# An antibody Fv against a halobacterial DUF317 protein

The most distinctive residue of this site is a glutamate on a loop of the target, a DUF317 domain-containing protein from Halobacteria. In the starting complex it faces CDR-H1 of an antibody Fv, while CDR-H2 lies against a nearby strand. Every structure and binding outcome described here comes from computational prediction, and none has been measured.

Target sequence: MAVHNSREEGDRVGTLPGVVPFSLEYSTRLSWELGSRSVQDEEATLLGTWTHEGRKWRVSLFAVTSETALIRVRTPVGRERFYGAIRSELDSALQELESTPLWHRLE

Starting Fv: VH: QVQLVQSGAEVKKPGASVKVSCKASGYTFTDHAIHWVRQAPGQGLEWMGYIYPLNGSEKYNEKFRGKATMTSDTSASTAYMELSSLRSDDTAVYYCARAGDHKPYLGYWGQGTTVTVSS VL: DIVMTQSPSTLSASVGDRVTITCKASQDINKYLAWYQQKPGKAPKLLISDASTLQSGVPSRFSGSGSGTEFTLTISSLQPDDFATYFCQQAYSAPATFGQGTKLEIK

Numbering runs sequentially along each chain. Binder residues are marked VH or VL, and unmarked residues belong to the target.

At the start, that glutamate, Glu53, hydrogen-bonds to VH His32 and the backbone of VH Ala33, while VH Asp31 forms a salt bridge with Lys56. VH Tyr50 and VH Tyr52 rest against His104, and VH Asn55 and VH Lys59 reach the backbones of Arg105 and Glu98, respectively. In CDR-H3, VH His102 leans on Arg55 and VH Pro104 on Leu102.

## CDR-H2 along the His104 strand

As long as VH S57W is included, the binder is predicted to underperform the starting design, our initial running best. The serine in CDR-H2 only grazes Arg105, and with tryptophan there is no reliable placement of the Fv from which to read new contacts. Since the serine has so little to lose, the bulk of the indole is the likelier problem. Serine stays.

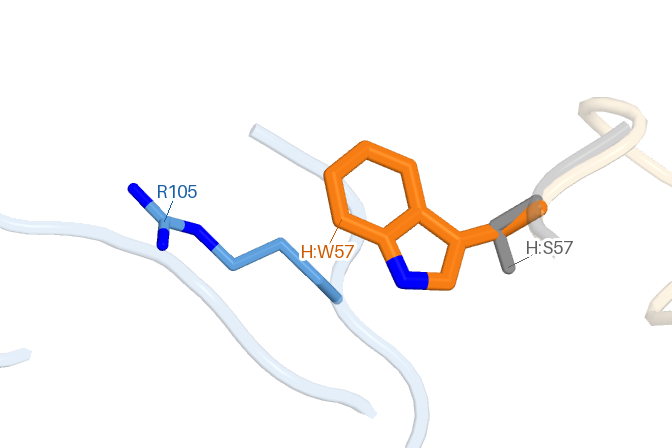
VH S57W near Arg105, with the old side chain in gray, the new one in orange and target residues in blue. Dashes in these pictures mark polar contacts in a single prediction; the text follows the consensus of the predictions, so the two can differ.

In the presence of VH N55L, predicted binding appears diminished. The asparagine hydrogen-bonds to the backbone of Arg105, whereas the leucine variant has no well-defined pose. Leucine is of similar size but has no polar group, so it would plausibly leave that stretch of target backbone without a partner. The change is dropped.

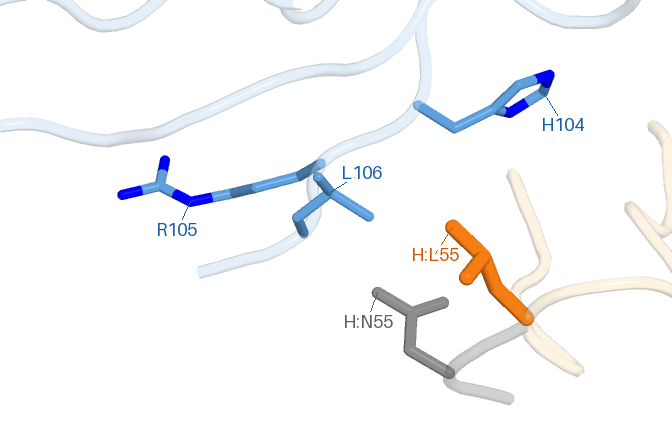
VH N55L beside His104, Arg105 and Leu106.

Computationally, the binder carrying VH Y50W binds unfavorably compared with the running best. The tyrosine both lies against His104 and hydrogen-bonds to it, and the tryptophan variant cannot be placed with confidence. My reading is that the wider ring system does not fit the space beside the histidine. Tyrosine is retained.

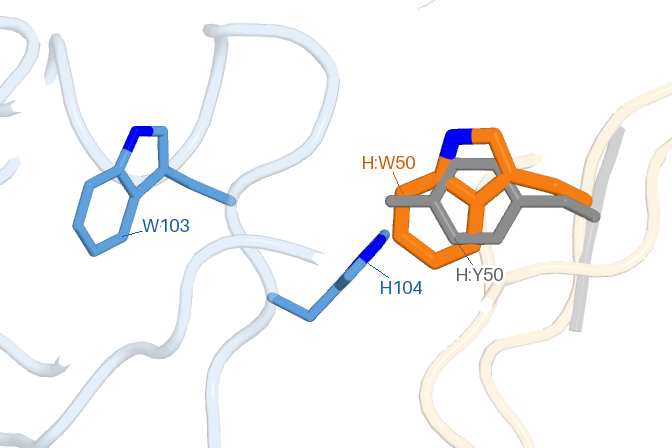
VH Y50W with Trp103 and His104, the variant superimposed on the earlier design's pose.

## CDR-H1 at Glu53

Once VH A33S is in the sequence, affinity is predicted to be higher, and this variant becomes the running best. Alanine engages Glu53 through its backbone alone. Serine keeps that bond and also hydrogen-bonds to the glutamate through its hydroxyl, while VH Tyr52 now packs against Glu53 as well. A carboxylate is a strong acceptor, and the gain probably comes from offering it a donor with very little added volume.

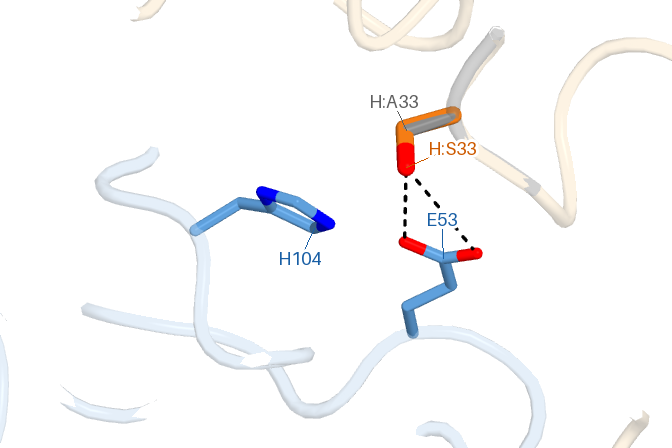
VH A33S with Glu53 and His104, the old binder superimposed on the new pose.

The modelled complex between the target and the VH S33F variant is far weaker than that of the running best. Phenylalanine has no hydroxyl to give Glu53, and no dependable pose emerges. Alanine lacks the hydroxyl too and still gives a defined complex, so I suspect the ring also crowds the glutamate. Serine remains.

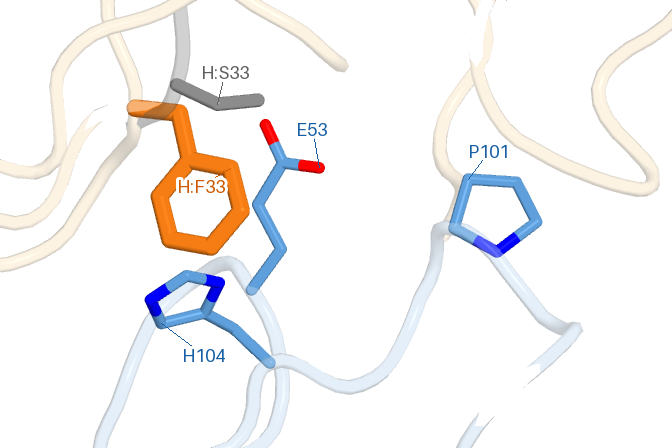
VH S33F among Glu53, Pro101 and His104.

## CDR-L3 and the Pro101 loop

With VL A94Y included, the binder is expected to outbind the running best. The alanine makes a backbone-to-backbone hydrogen bond with Ser99, and in this model the tyrosine instead lies against Pro101. Aromatic faces pair well with proline rings, which may explain the gain even though VH His32 stops packing against Glu53 and VH Tyr52 against Thr51. The change is carried forward alongside VH A33S.

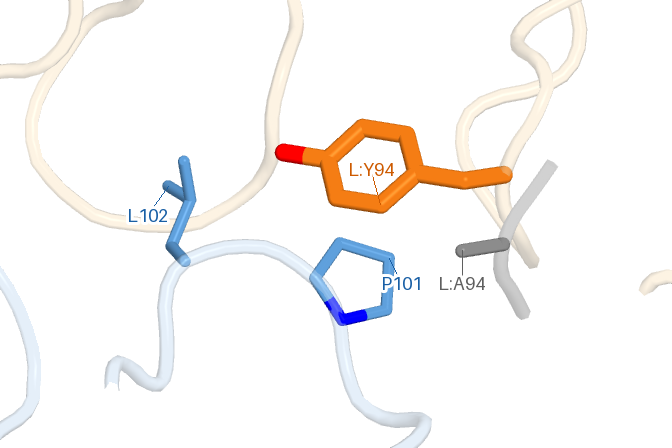
VL A94Y next to Pro101 and Leu102.

## The VH loops around Glu53 and His104

In the presence of VH N55D, computed binding appears greatly diminished. The asparagine's bond to the Arg105 backbone gives way to a complex with no trustworthy geometry. Aspartate has nearly the same shape, but it is charged and cannot donate a hydrogen bond. Taken with the leucine result, this suggests that the position needs a donor, and that a negative charge near backbone carbonyls carries a further cost. Asparagine stays.

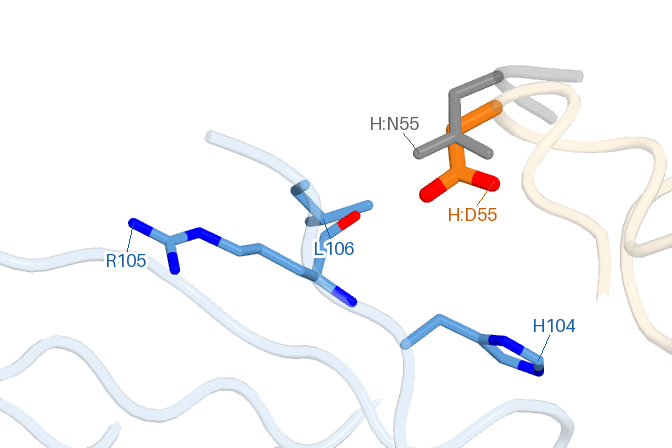
VH N55D with His104, Arg105 and Leu106, the variant overlaid on the earlier design's pose.

Computationally, the binder carrying VH D101E binds comparably to the running best. This CDR-H3 aspartate only brushes His52, Glu53, Gly54 and Arg55, and the glutamate is just as loosely associated with His52, Glu53, Arg55 and Leu102. VH Tyr52 regains its packing against Thr51, without evident benefit. The longer acid apparently finds no firm partner, and it is not adopted.

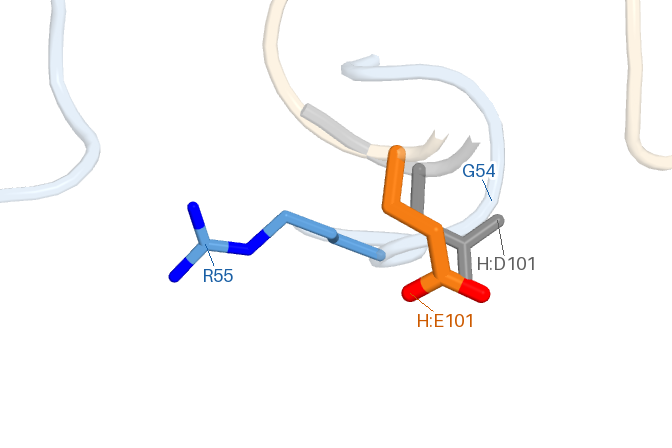
VH D101E near Gly54 and Arg55.

Once VH D31G is in the sequence, predicted affinity is much lower. Glycine preserves the backbone-to-backbone hydrogen bond with Gly54 but loses the aspartate's salt bridge to Lys56. That points to the charge pair as an important part of the interface, although glycine may also make CDR-H1 more flexible. The aspartate is kept.

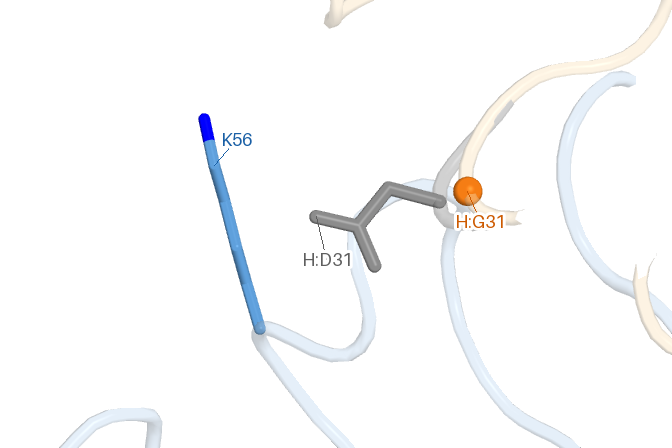
VH D31G opposite Lys56.

The VH S33E variant is predicted to bind the target far less tightly than the running best does. Where serine holds Glu53 by backbone and hydroxyl, glutamate yields no settled arrangement. It would bring a longer, negatively charged side chain up to the target's own carboxylate, so crowding and repulsion could both contribute. It is set aside.

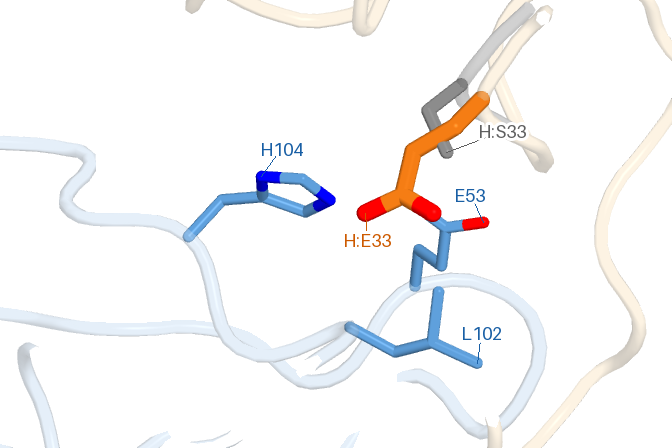
VH S33E with Glu53, Leu102 and His104, the variant overlaid on the earlier design's pose.

As long as VH S33N is included, the binder is expected to fall far short of the running best. The serine's bonds to Glu53 have no identifiable replacement, because the pose is uncertain. Asparagine is neutral and can donate to a carboxylate, so suitable polarity does not seem to be enough. Size is the more likely limit, and serine stays.

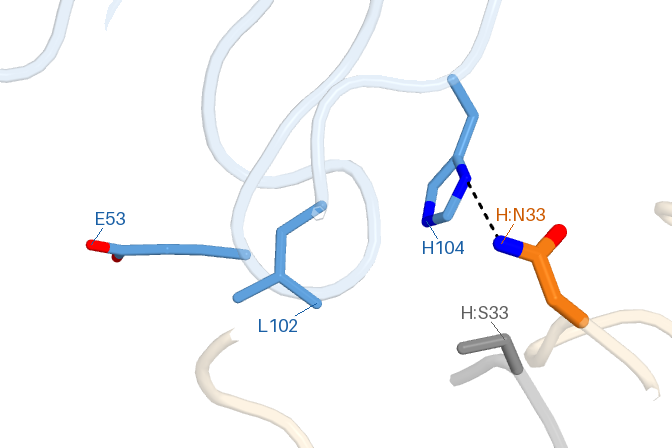
VH S33N among Glu53, Leu102 and His104.

In the presence of VH D101N, modelled binding appears essentially unaffected. The aspartate's glancing contacts from His52 through Arg55 shrink to a light touch on Glu53, and VH Tyr52 again picks up Thr51. Neither lengthening this side chain nor removing its charge makes much difference, which suggests a peripheral role. The running best keeps its aspartate.

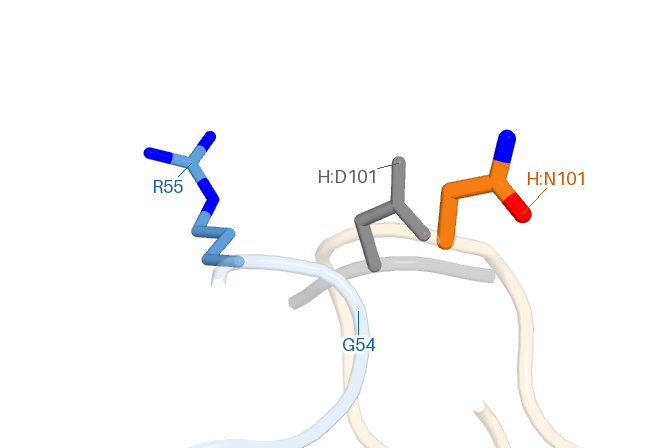
VH D101N near Gly54 and Arg55.

Computationally, the binder carrying VH Y52D compares very unfavorably with the running best. The tyrosine lies against both Glu53 and His104, spanning the loop and the strand, while the aspartate variant finds no convincing position on the target. A short acid could hardly cover the same surface, and it would put negative charge near Glu53. This variant cannot separate those effects. Tyrosine remains.

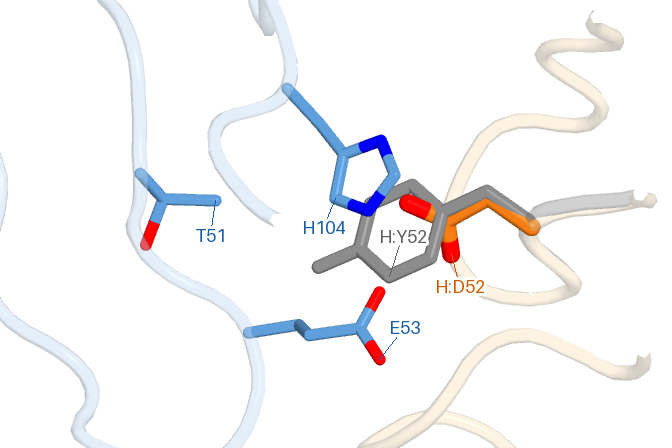
VH Y52D with Thr51, Glu53 and His104, the variant superimposed on the earlier design's pose.

Once VH S33H is in the sequence, expected affinity is far lower. Serine's hydrogen bonding to Glu53 is again exchanged for a pose too uncertain to interpret. Histidine can bond to this glutamate, as the neighboring VH His32 shows, so the likely difficulty is finding room for an imidazole at this particular position. The change is dropped.

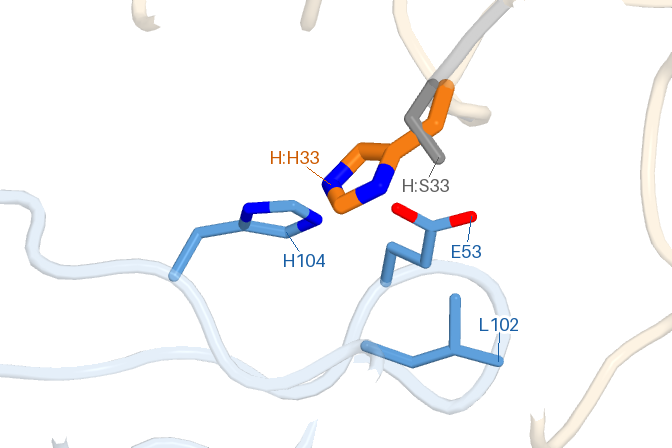
VH S33H with Glu53, Leu102 and His104, the variant overlaid on the earlier design's pose.

## CDR-H3 between Gly54 and Leu102

The modelled complex between the target and the VH H102G variant is much tighter than that of the running best. By this stage the histidine only skims His52, Arg55 and Leu102, and the glycine makes similarly faint contact with Gly54 and Leu102, so local contacts do not explain the result.

The gains lie elsewhere: VH His32 packs against Glu53 again, VH Ser57 hydrogen-bonds to the Arg105 backbone, and VL Ser93 meets Ser99. Perhaps removing a bulky, weakly engaged side chain, or freeing the CDR-H3 backbone, lets the other loops seat more closely. The change joins VH A33S and VL A94Y in the running best.

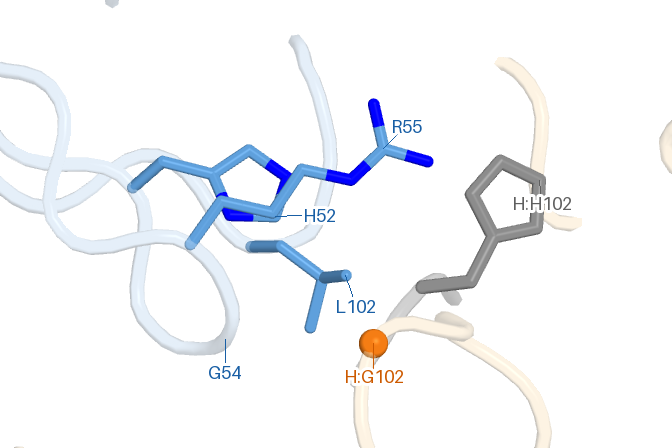
VH H102G with His52, Gly54, Arg55 and Leu102.

## The side chains facing Glu53 and His104

With VH S33K included, the binder is predicted to underperform the running best by a wide margin. Lysine offers a charge complementary to Glu53, yet in place of the serine's hydrogen bonds there is no credible pose. Its long chain probably cannot be accommodated where the binder's backbone already touches the glutamate, in keeping with the other larger residues tried here. Serine is retained.

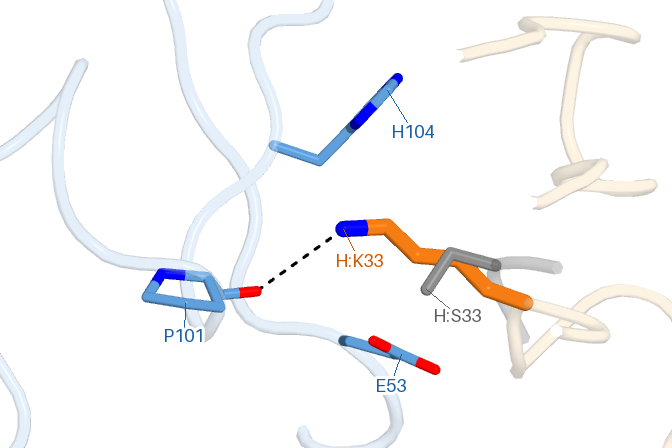
VH S33K among Glu53, Pro101 and His104.

In the presence of VH Y50S, predicted binding appears about the same. The tyrosine's packing and hydrogen bond with His104 disappear, and serine makes no consistent target contact. VH His32 also loses its packing against Glu53, and VH Ser57 its bond to Arg105. The contacts do not explain why this costs so little. Set beside the tryptophan variant, which was made in an earlier background, it suggests that this position tolerates losing volume better than gaining it. The running best keeps tyrosine.

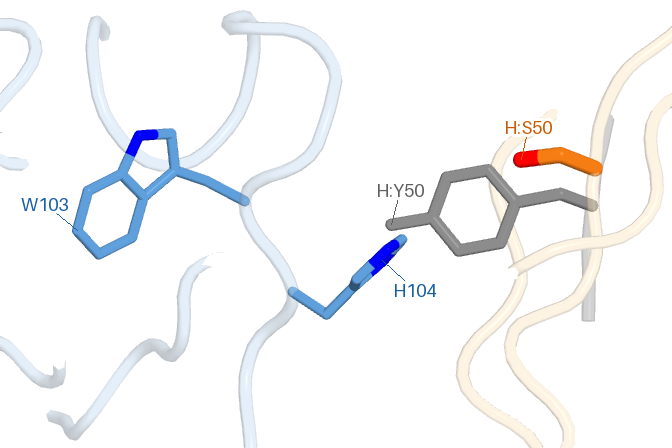
VH Y50S beside Trp103 and His104.

## The whole interface

The best design overall carries VH A33S/H102G and VL A94Y. It is predicted to bind far better than the start, although its modelled interface is only moderately certain.

Final Fv: VH: QVQLVQSGAEVKKPGASVKVSCKASGYTFTDHSIHWVRQAPGQGLEWMGYIYPLNGSEKYNEKFRGKATMTSDTSASTAYMELSSLRSDDTAVYYCARAGDGKPYLGYWGQGTTVTVSS VL: DIVMTQSPSTLSASVGDRVTITCKASQDINKYLAWYQQKPGKAPKLLISDASTLQSGVPSRFSGSGSGTEFTLTISSLQPDDFATYFCQQAYSYPATFGQGTKLEIK

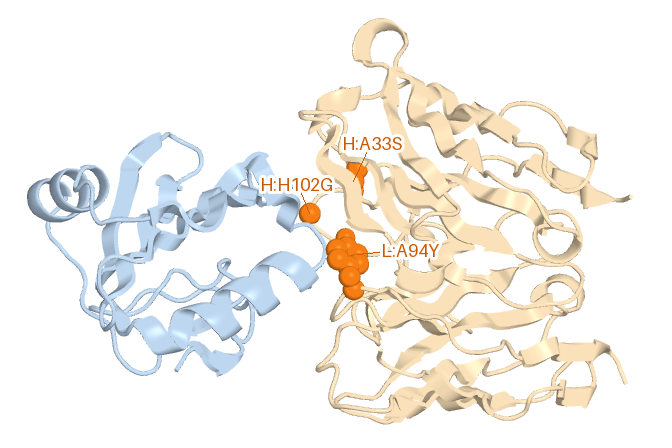
The final complex, with the target in pale blue, the binder in pale orange and the side chains that differ from the start as orange spheres.

In this model CDR-H1 holds Glu53 and Lys56. CDR-H2 covers Thr51 and His104, bonds to the backbones of Arg105 and Leu106, and forms a salt bridge from VH Lys59 to Glu98. VH Pro104 rests on Pro101 and Leu102. VL Tyr94 lies along Ser99, Thr100 and Pro101, with its backbone bond to Ser99 restored. VL Tyr32 meets Arg7 and VL Tyr92 meets both His4 and Arg7, though no variant tests those contacts.

The predictions favor a binder that meets Glu53 with a very small hydrogen-bond donor, serine, at VH position 33, and pairs Lys56 with an acid at VH position 31. Along the His104 strand they favor an aromatic ring at VH position 52 and a neutral amide at VH position 55. Tyrosine is preferred to alanine against Pro101 at VL position 94, and glycine is strongly preferred to histidine at VH position 102.

They disfavor anything tried that is larger than serine at VH position 33, whatever its charge, as well as aspartate at VH positions 52 and 55, leucine at VH position 55, and tryptophan at VH positions 50 and 57. There is more latitude at VH position 101, which accepts glutamate or asparagine, and at VH position 50, where serine does about as well as tyrosine.